# Side-chain swaps in a minibinder against an AbiEii toxin

The binder covered a stretch of the target made up of an exposed strand edge, an aromatic loop, and a helical face where hydrophobic side chains lay beside arginines. The target was the nucleotidyl transferase AbiEii toxin of a type IV toxin-antitoxin system from Bacteroidota.

Target sequence: MPWIEFPFEVKSNWFEGKTIIRTYDINELLGTKLRALYQRSTGRDLFDLDYSRLNHKLEIPTIIDCFYEYMSVSVGKPPTKKEFLLNMEEKENNPDFTGDMEALLRPEIKYDQNAAFEWLKNEIVEKL

Starting minibinder, 66 residues: NEDEEIEIRLPIDVEVDDGGFPILEAKFPFPFKKKDRKEALKEIKELVKYIKDEPIAFLVELQNQS

Folding the sequences together gives this model.
């Protein structure tokens, strides 16, 4: 998977620096984040997807294509839409998932987990 | 210390099945006065902590600036 280079600059009262950040395109990273959301019970995975859609224009078809590729390599068969929905409903009712983020978020970040689940279902899962 | 360079290697803990973690490498030539060393290092440590703790937020902000 090809790296993309992004310029990054830091300016402060005491120093200034310029660098190049080598990383993947955000849509490709979110494809594997979607895989992680399905395969583990970590509330941060849903938060990261929700934060990204609120703060960046996502290419949903790209995210889904990368998700399918990652699932096919890891387990040979991606889940169906129904299997993904059941997985999400189990997480909505799991305190280890739903309570995971509250203690970790910075106070200025507002997170509406219910809205995040609804967005995910309507904009990603329905298109699987 | 006035010409001191600080190299930051920032692993991003994003699960990528075929690539592992994306490696975020940053090297900042930080010429700062010796008297400002304490404040400069504090801000650098806070930046590193932010990127390590919130890698997706950082990357979203980075990719918005392009």
């Amino acid at each position: 998977m090809p790296w993309i280079e992004f310029p990054f600059e830091v300016k402060s009262n005491w120093f200034e620096g310029k660098t190049i950040i080598r990383t993947y395109d955000i849509n490709e990273l979110l494809g594997t984040k979607l895989r992680a959301l399905y395969q583990r019970s970590t509330g941060r995975d849903l938060f990261d997807l929700d934060y990204s859609r609120l703060n960046h224009k996502l290419e949903i078809p790209t995210i889904i294509d990368c998700f399918y590729e990652y699932m096919s390599v890891s387990v040979g068969k991606p889940p169906t839409k129904k299997e993904f929905l059941l997985n999400m409903e189990e997480k909505e009712n799991n305190p280890d998932f739903t309570g995971d983020m509250e203690a970790l978020l910075r106070p200025e970040i507002k997170y509406d987990q219910n809205a995040a689940f609804e967005w995910l279902k309507n904009e990603i899962v329905e298109k699987l | 210390n006035e010409d001191e360079e600080i190299e930051i290697r920032l692993p991003i803990d994003v699960e990528v099945d075929d690539g592992g973690f994306p490696i975020l490498e940053a090297k900042f030539p930080f010429p700062f006065k010796k008297k400002d060393r304490k404040e400069a290092l504090k801000e650098i440590k806070e930046l590193v902590k932010y990127i390590k703790d919130e890698p997706i937020a950082f990357l979203v902000e980075l990719q918005n600036q392009s």

All structures and binding effects here were computed, and none was tested by experiment. Each variant was made from the best design so far, called the parent, and compared with it.

## The binder's loops and second helix

D36E+L62F was a far poorer predicted binder. In the parent, binder loop residue Asp36 lay against target Trp14, and Leu62 in the second helix nestled among target Phe6, Phe8 and Ile21. The variant could not be placed reliably. A phenyl ring may have crowded that hydrophobic cluster, but neither swap was tested alone.

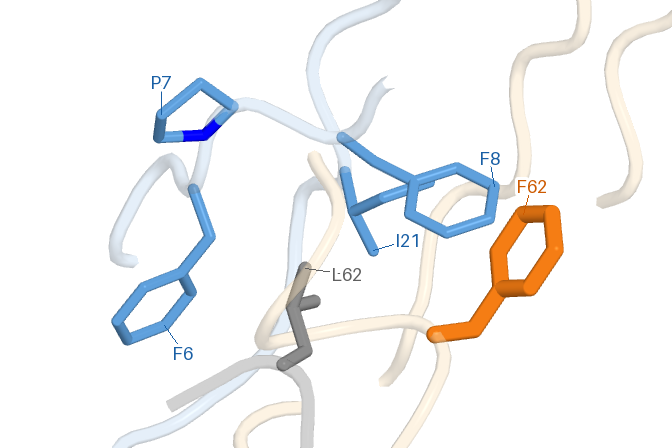
L62F laid onto the parent's pose near target Phe6, Phe8 and Ile21, with the old side chain gray, the new one orange and target residues blue. Here and below, any dashes link polar atoms that lie close in one sampled model; the discussion ignores those that don't recur across predictions.

With E15Q+D36W+A57F, predicted affinity decreased sharply. Glu15 in the binder's first strand had formed a salt bridge with target Arg40, while Asp36 and Ala57 had met target Trp14 and Tyr51, respectively. No dependable binding mode emerged, so the lost charge could not be separated from the added aromatic bulk.

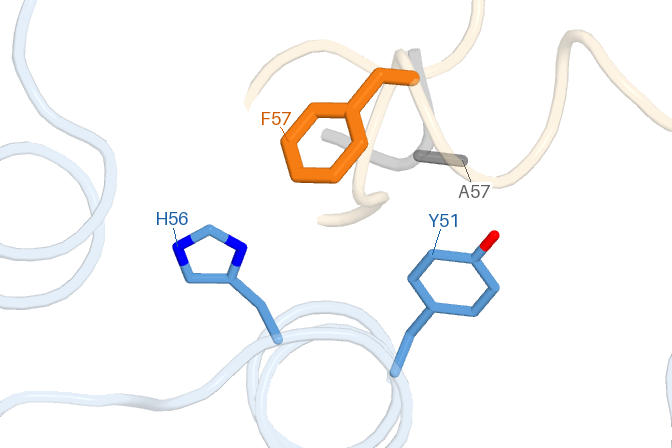
A57F overlaid on the parent's pose beside target Tyr51 and His56.

D17E+D53K+P55Y was predicted to destabilize the complex greatly. Binder Asp17 had paired with target Arg35, and binder Asp53 had made a backbone hydrogen bond to target Arg44, which binder Pro55 only grazed. A lysine near that arginine may have been repelled, although the variant's placement was too uncertain to tell.

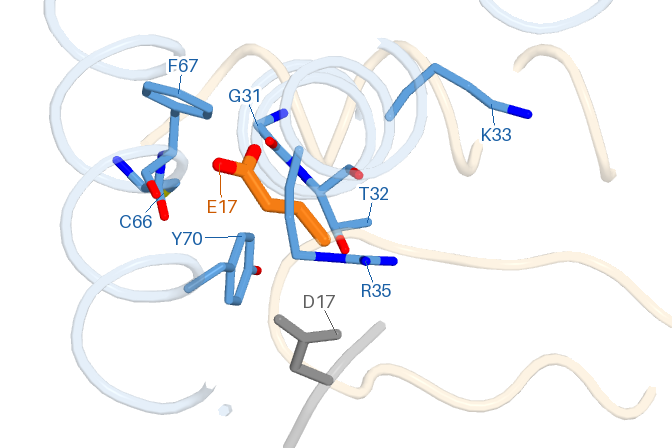
D17E superimposed on the parent's pose near target Thr32, Arg35 and Tyr70.

The modelled interface deteriorated severely with E54I. Glu54, in the loop between the binder's helices, had rested against target Arg106 and formed a salt bridge with it. Isoleucine cannot pair with a charge, and the variant found no convincing pose, suggesting that an acid suited this arginine-rich neighbourhood.

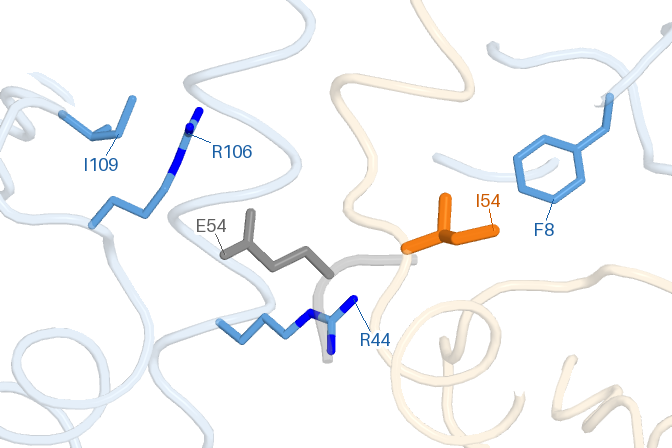
E54I with target Arg44, Arg106 and Ile109.

## The target's strand edge and helical face

K27D+Q63I was a far better predicted binder and became the parent. Position 27, in the binder's second strand, kept its backbone hydrogen bond to target Thr19. In the second helix, Ile63 gave up glutamine's hydrogen bonds to the backbone of target Tyr24 and Ile26, and sat against target Phe6, Ile26 and His56. Binder Asp17 switched its salt bridge from target Arg35 to Arg40, which binder Asp18 also engaged. Isoleucine plausibly suited its largely nonpolar surroundings, but the gain belonged to the pair.

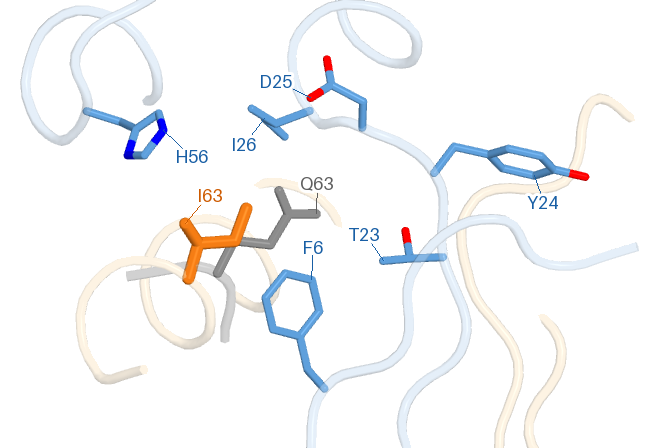
Q63I among target Phe6, Tyr24, Ile26 and His56.

Predicted affinity increased with A57K, and the swap was carried forward. Like alanine, the lysine in the second helix leaned on target Tyr51, perhaps offering the ring more surface. Elsewhere, binder Asp17 regained target Arg35 and binder Ile56 reached target Leu29, while binder Asp18 lost its salt bridges, so the benefit may have been partly indirect.

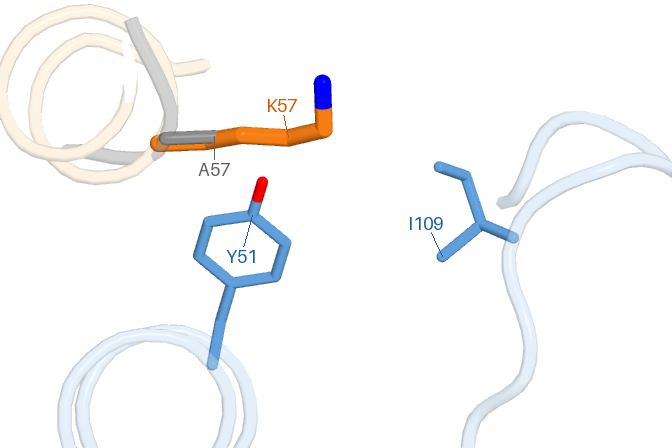
A57K beside target Tyr51 and Ile109.

A26L made the modelled interface deteriorate greatly. Ala26 in the binder's second strand had touched target Ile21; leucine kept that contact and added target Thr19, but binder Ile56 parted from target Leu29. The larger side chain may have disturbed how the strand and helix sat together on the target.

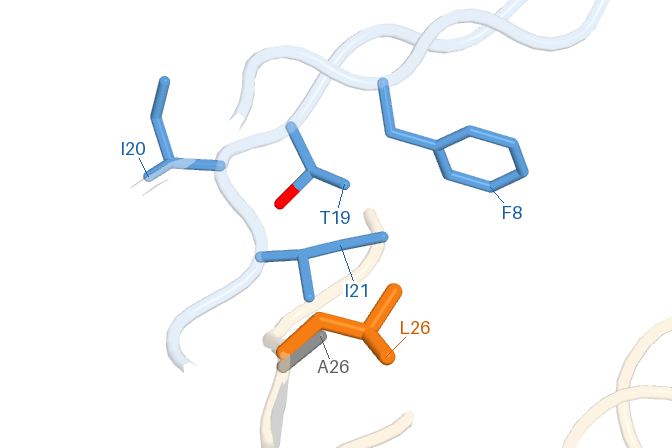
A26L with target Phe8, Thr19 and Ile21.

D27N gave a poorer predicted binder. The backbone hydrogen bond to target Thr19 survived, but neighbouring binder Phe28 traded target Val10 and Gly17 for Ile21, and binder Asp17 lost its bridge to target Arg35. Removing the charge may have shifted the strand, though the contact at position 27 itself offered no explanation.

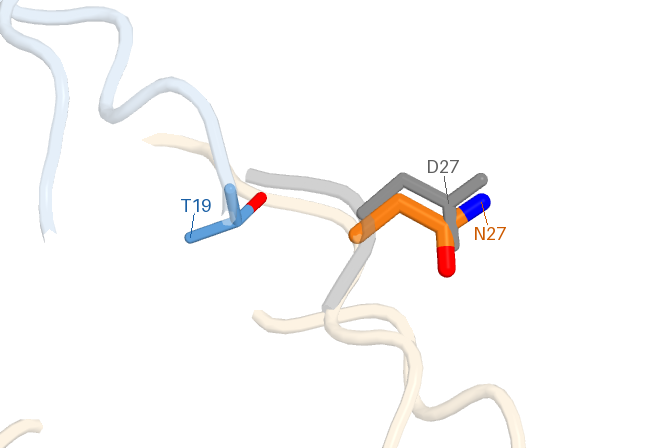
D27N next to target Thr19.

F21D+P31T+E39K was predicted to stabilize the complex and became the parent. Binder loop residue Phe21 had lain against target Thr32 and Tyr70; aspartate instead hydrogen-bonded to Thr32 and formed a salt bridge with target Arg35. In the second strand, Thr31 made a backbone hydrogen bond with target Glu16, which proline, lacking an amide hydrogen, had only brushed. Lys39 in the first helix stayed against target Trp14, and binder Phe32 and Ala40 gained contacts with target Phe15 and Trp14, respectively. Any of the swaps could have contributed.

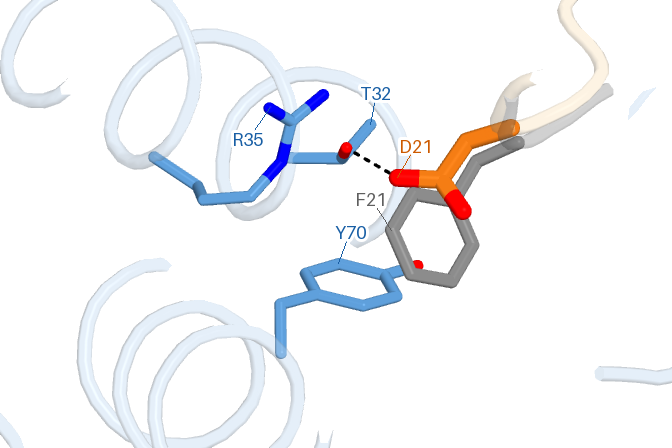
F21D with target Thr32, Arg35 and Tyr70.

## The target's aromatic loop and hydrophobic patches

Predicted affinity decreased steeply with F32V+D36F+K39I. Binder Phe32 had met target Phe15, while binder Asp36 and Lys39 had bordered target Trp14. The variant had no reliable placement. Losing the ring at position 32 or making the polar rim greasy might each have been responsible.

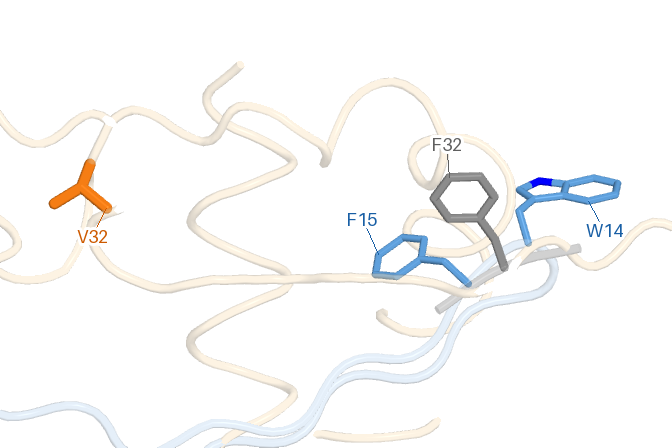
F32V laid onto the parent's pose by target Trp14 and Phe15.

I56F left predicted affinity about the same, and the parent was retained. Ile56 in the binder's second helix had contacted target Leu29, Lys33 and Asp48, and phenylalanine extended to target Ile26 and Leu30 as well. However, binder Val60 lost target Ile26 and binder Glu54 lost a salt bridge with target Arg44, possibly cancelling the extra packing.

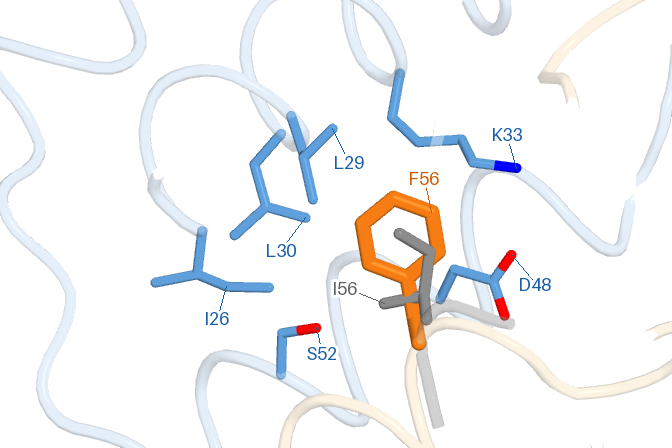
I56F among target Ile26, Leu29, Leu30, Lys33 and Asp48.

With P29V, the modelled interface neither improved nor deteriorated appreciably, so the swap was not kept. Pro29 in the binder's second strand had rested on target Lys18, whereas valine made a backbone hydrogen bond with it. Binder Phe28 meanwhile lost contact with target Gly17 and Lys18, which may have offset the added strand pairing.

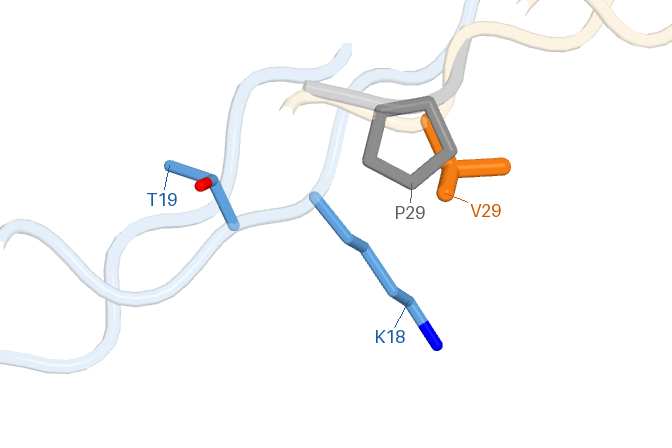
P29V alongside target Lys18 and Thr19.

K57L+V60I was a comparable predicted binder and did not replace the parent. In the second helix, Leu57 kept target Tyr51 and added Phe47, while Ile60 added target His56 to valine's contacts with Ile26, Tyr51, Ser52 and Asn55. In an apparently even trade, binder Glu61 lost its hydrogen bond to target Tyr51 and binder Ile56 left target Leu29.

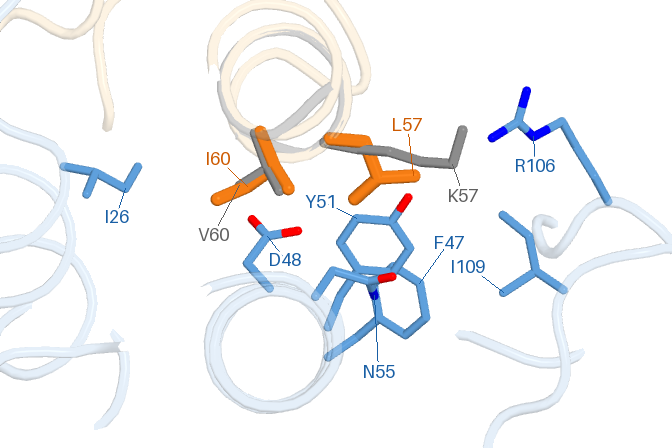
V60I and K57L with target Ile26, Phe47, Tyr51 and Asn55.

F30H+I44W+I56V was predicted to destabilize the complex strongly. His30 in the binder's second strand and Trp44 in its first helix still touched target Phe15, as their predecessors had, but the shorter Val56 no longer reached target Leu29. That gap, or added polarity and bulk around Phe15, could have explained the decline.

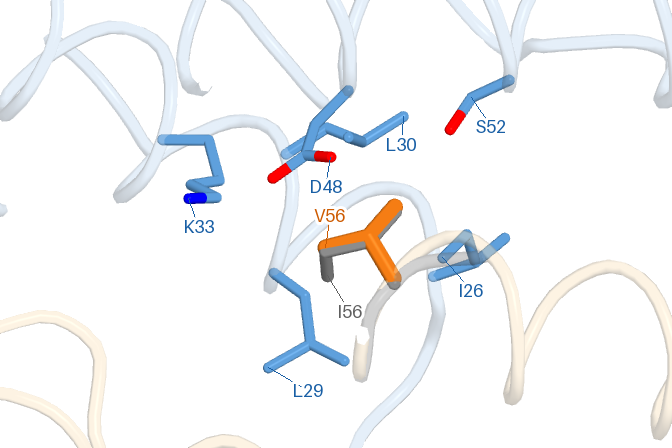
I56V near target Leu29, Lys33 and Asp48.

Predicted affinity held roughly level with D27N+D36Y+S66Q, and the parent stayed. Binder Asn27 preserved the backbone bond to target Thr19, while loop residues Tyr36 and Gln66 preserved the contacts with target Trp14 and Phe6, respectively. Position 36 could evidently accept an aromatic ring. D27N alone had been unfavorable earlier, so either its companions compensated or the newer parent tolerated it.

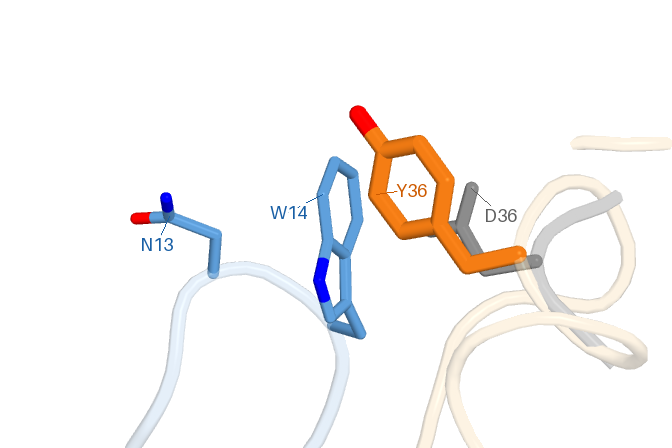
D36Y beside target Asn13 and Trp14.

## The binder's second strand

The modelled interface deteriorated markedly with L24N+F30H. Binder Leu24 had only skimmed target Ile21, Arg22 and Thr23; asparagine contacted target Trp3, and His30 remained on target Phe15. Binder Val16 and Ile23 lost their backbone hydrogen bonds to target Arg40 and Thr23, and binder Asp21 lost its bridge to target Arg35. Both variants containing F30H fared badly, hinting that Phe15 preferred a nonpolar partner, though the swap was never isolated.

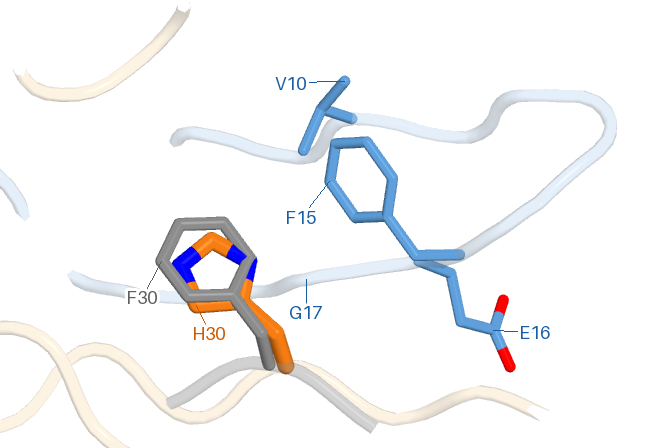
F30H with target Val10, Phe15, Glu16 and Gly17.

L24T+D27M+K57L was a much poorer predicted binder. Binder Thr24 gained a hydrogen bond to the backbone of target Arg22, and Leu57 again reached target Phe47, but Met27 lost the backbone bond to target Thr19. Binder Val16 and Asp21 also lost hydrogen bonds to target Arg40 and Thr32. Since K57L had been tolerated alongside V60I, the strand swaps seemed the likelier cause.

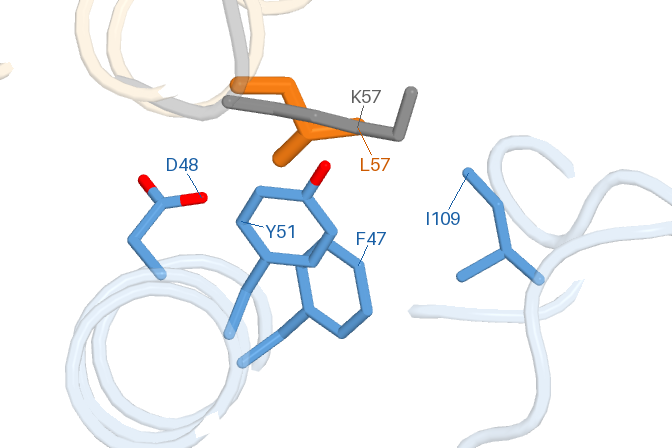
K57L near target Phe47, Asp48 and Tyr51.

## The whole interface

The best design carried F21D+K27D+P31T+E39K+A57K+Q63I. It was a far better predicted binder than the start, with a confidently modelled interface.

Final sequence: NEDEEIEIRLPIDVEVDDGGDPILEADFPFTFKKKDRKKALKEIKELVKYIKDEPIKFLVELINQS

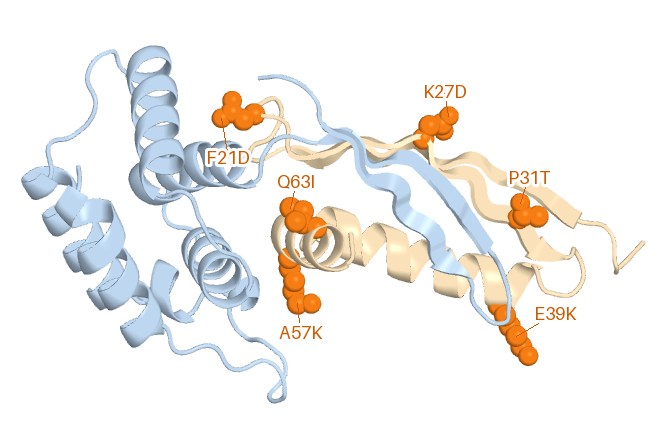
The final complex, with the target pale blue, the binder pale orange and side chains that differ from the start as orange spheres.

The predictions favored a binder strand, from position 23 to 31, hydrogen-bonded through its backbone along the target edge from Thr23 to Glu16. The preferred strand had a small alanine at 26, aspartate at 27 and threonine at 31. Binder Phe28 covered target Phe8, and binder Phe30, Phe32 and Ile44 gathered around target Phe15.

On the second helix, they favored hydrophobic side chains at 56, 60, 62 and 63, facing target Phe6, Phe8, Ile26 and Leu29, and lysine over alanine at 57 against target Tyr51. In the loops, they favored acids at 17, 21 and 54 near target Arg35, Arg40 and Arg44.

The clearest things to avoid were leucine's bulk at 26 and isoleucine in place of the acid at 54. Histidine at 30, polar residues at 24 and phenylalanine at 62 were suspect only from combined swaps. Larger hydrophobic side chains at 56 and 60 brought no predicted gain, perhaps because each new contact came at the expense of an existing one.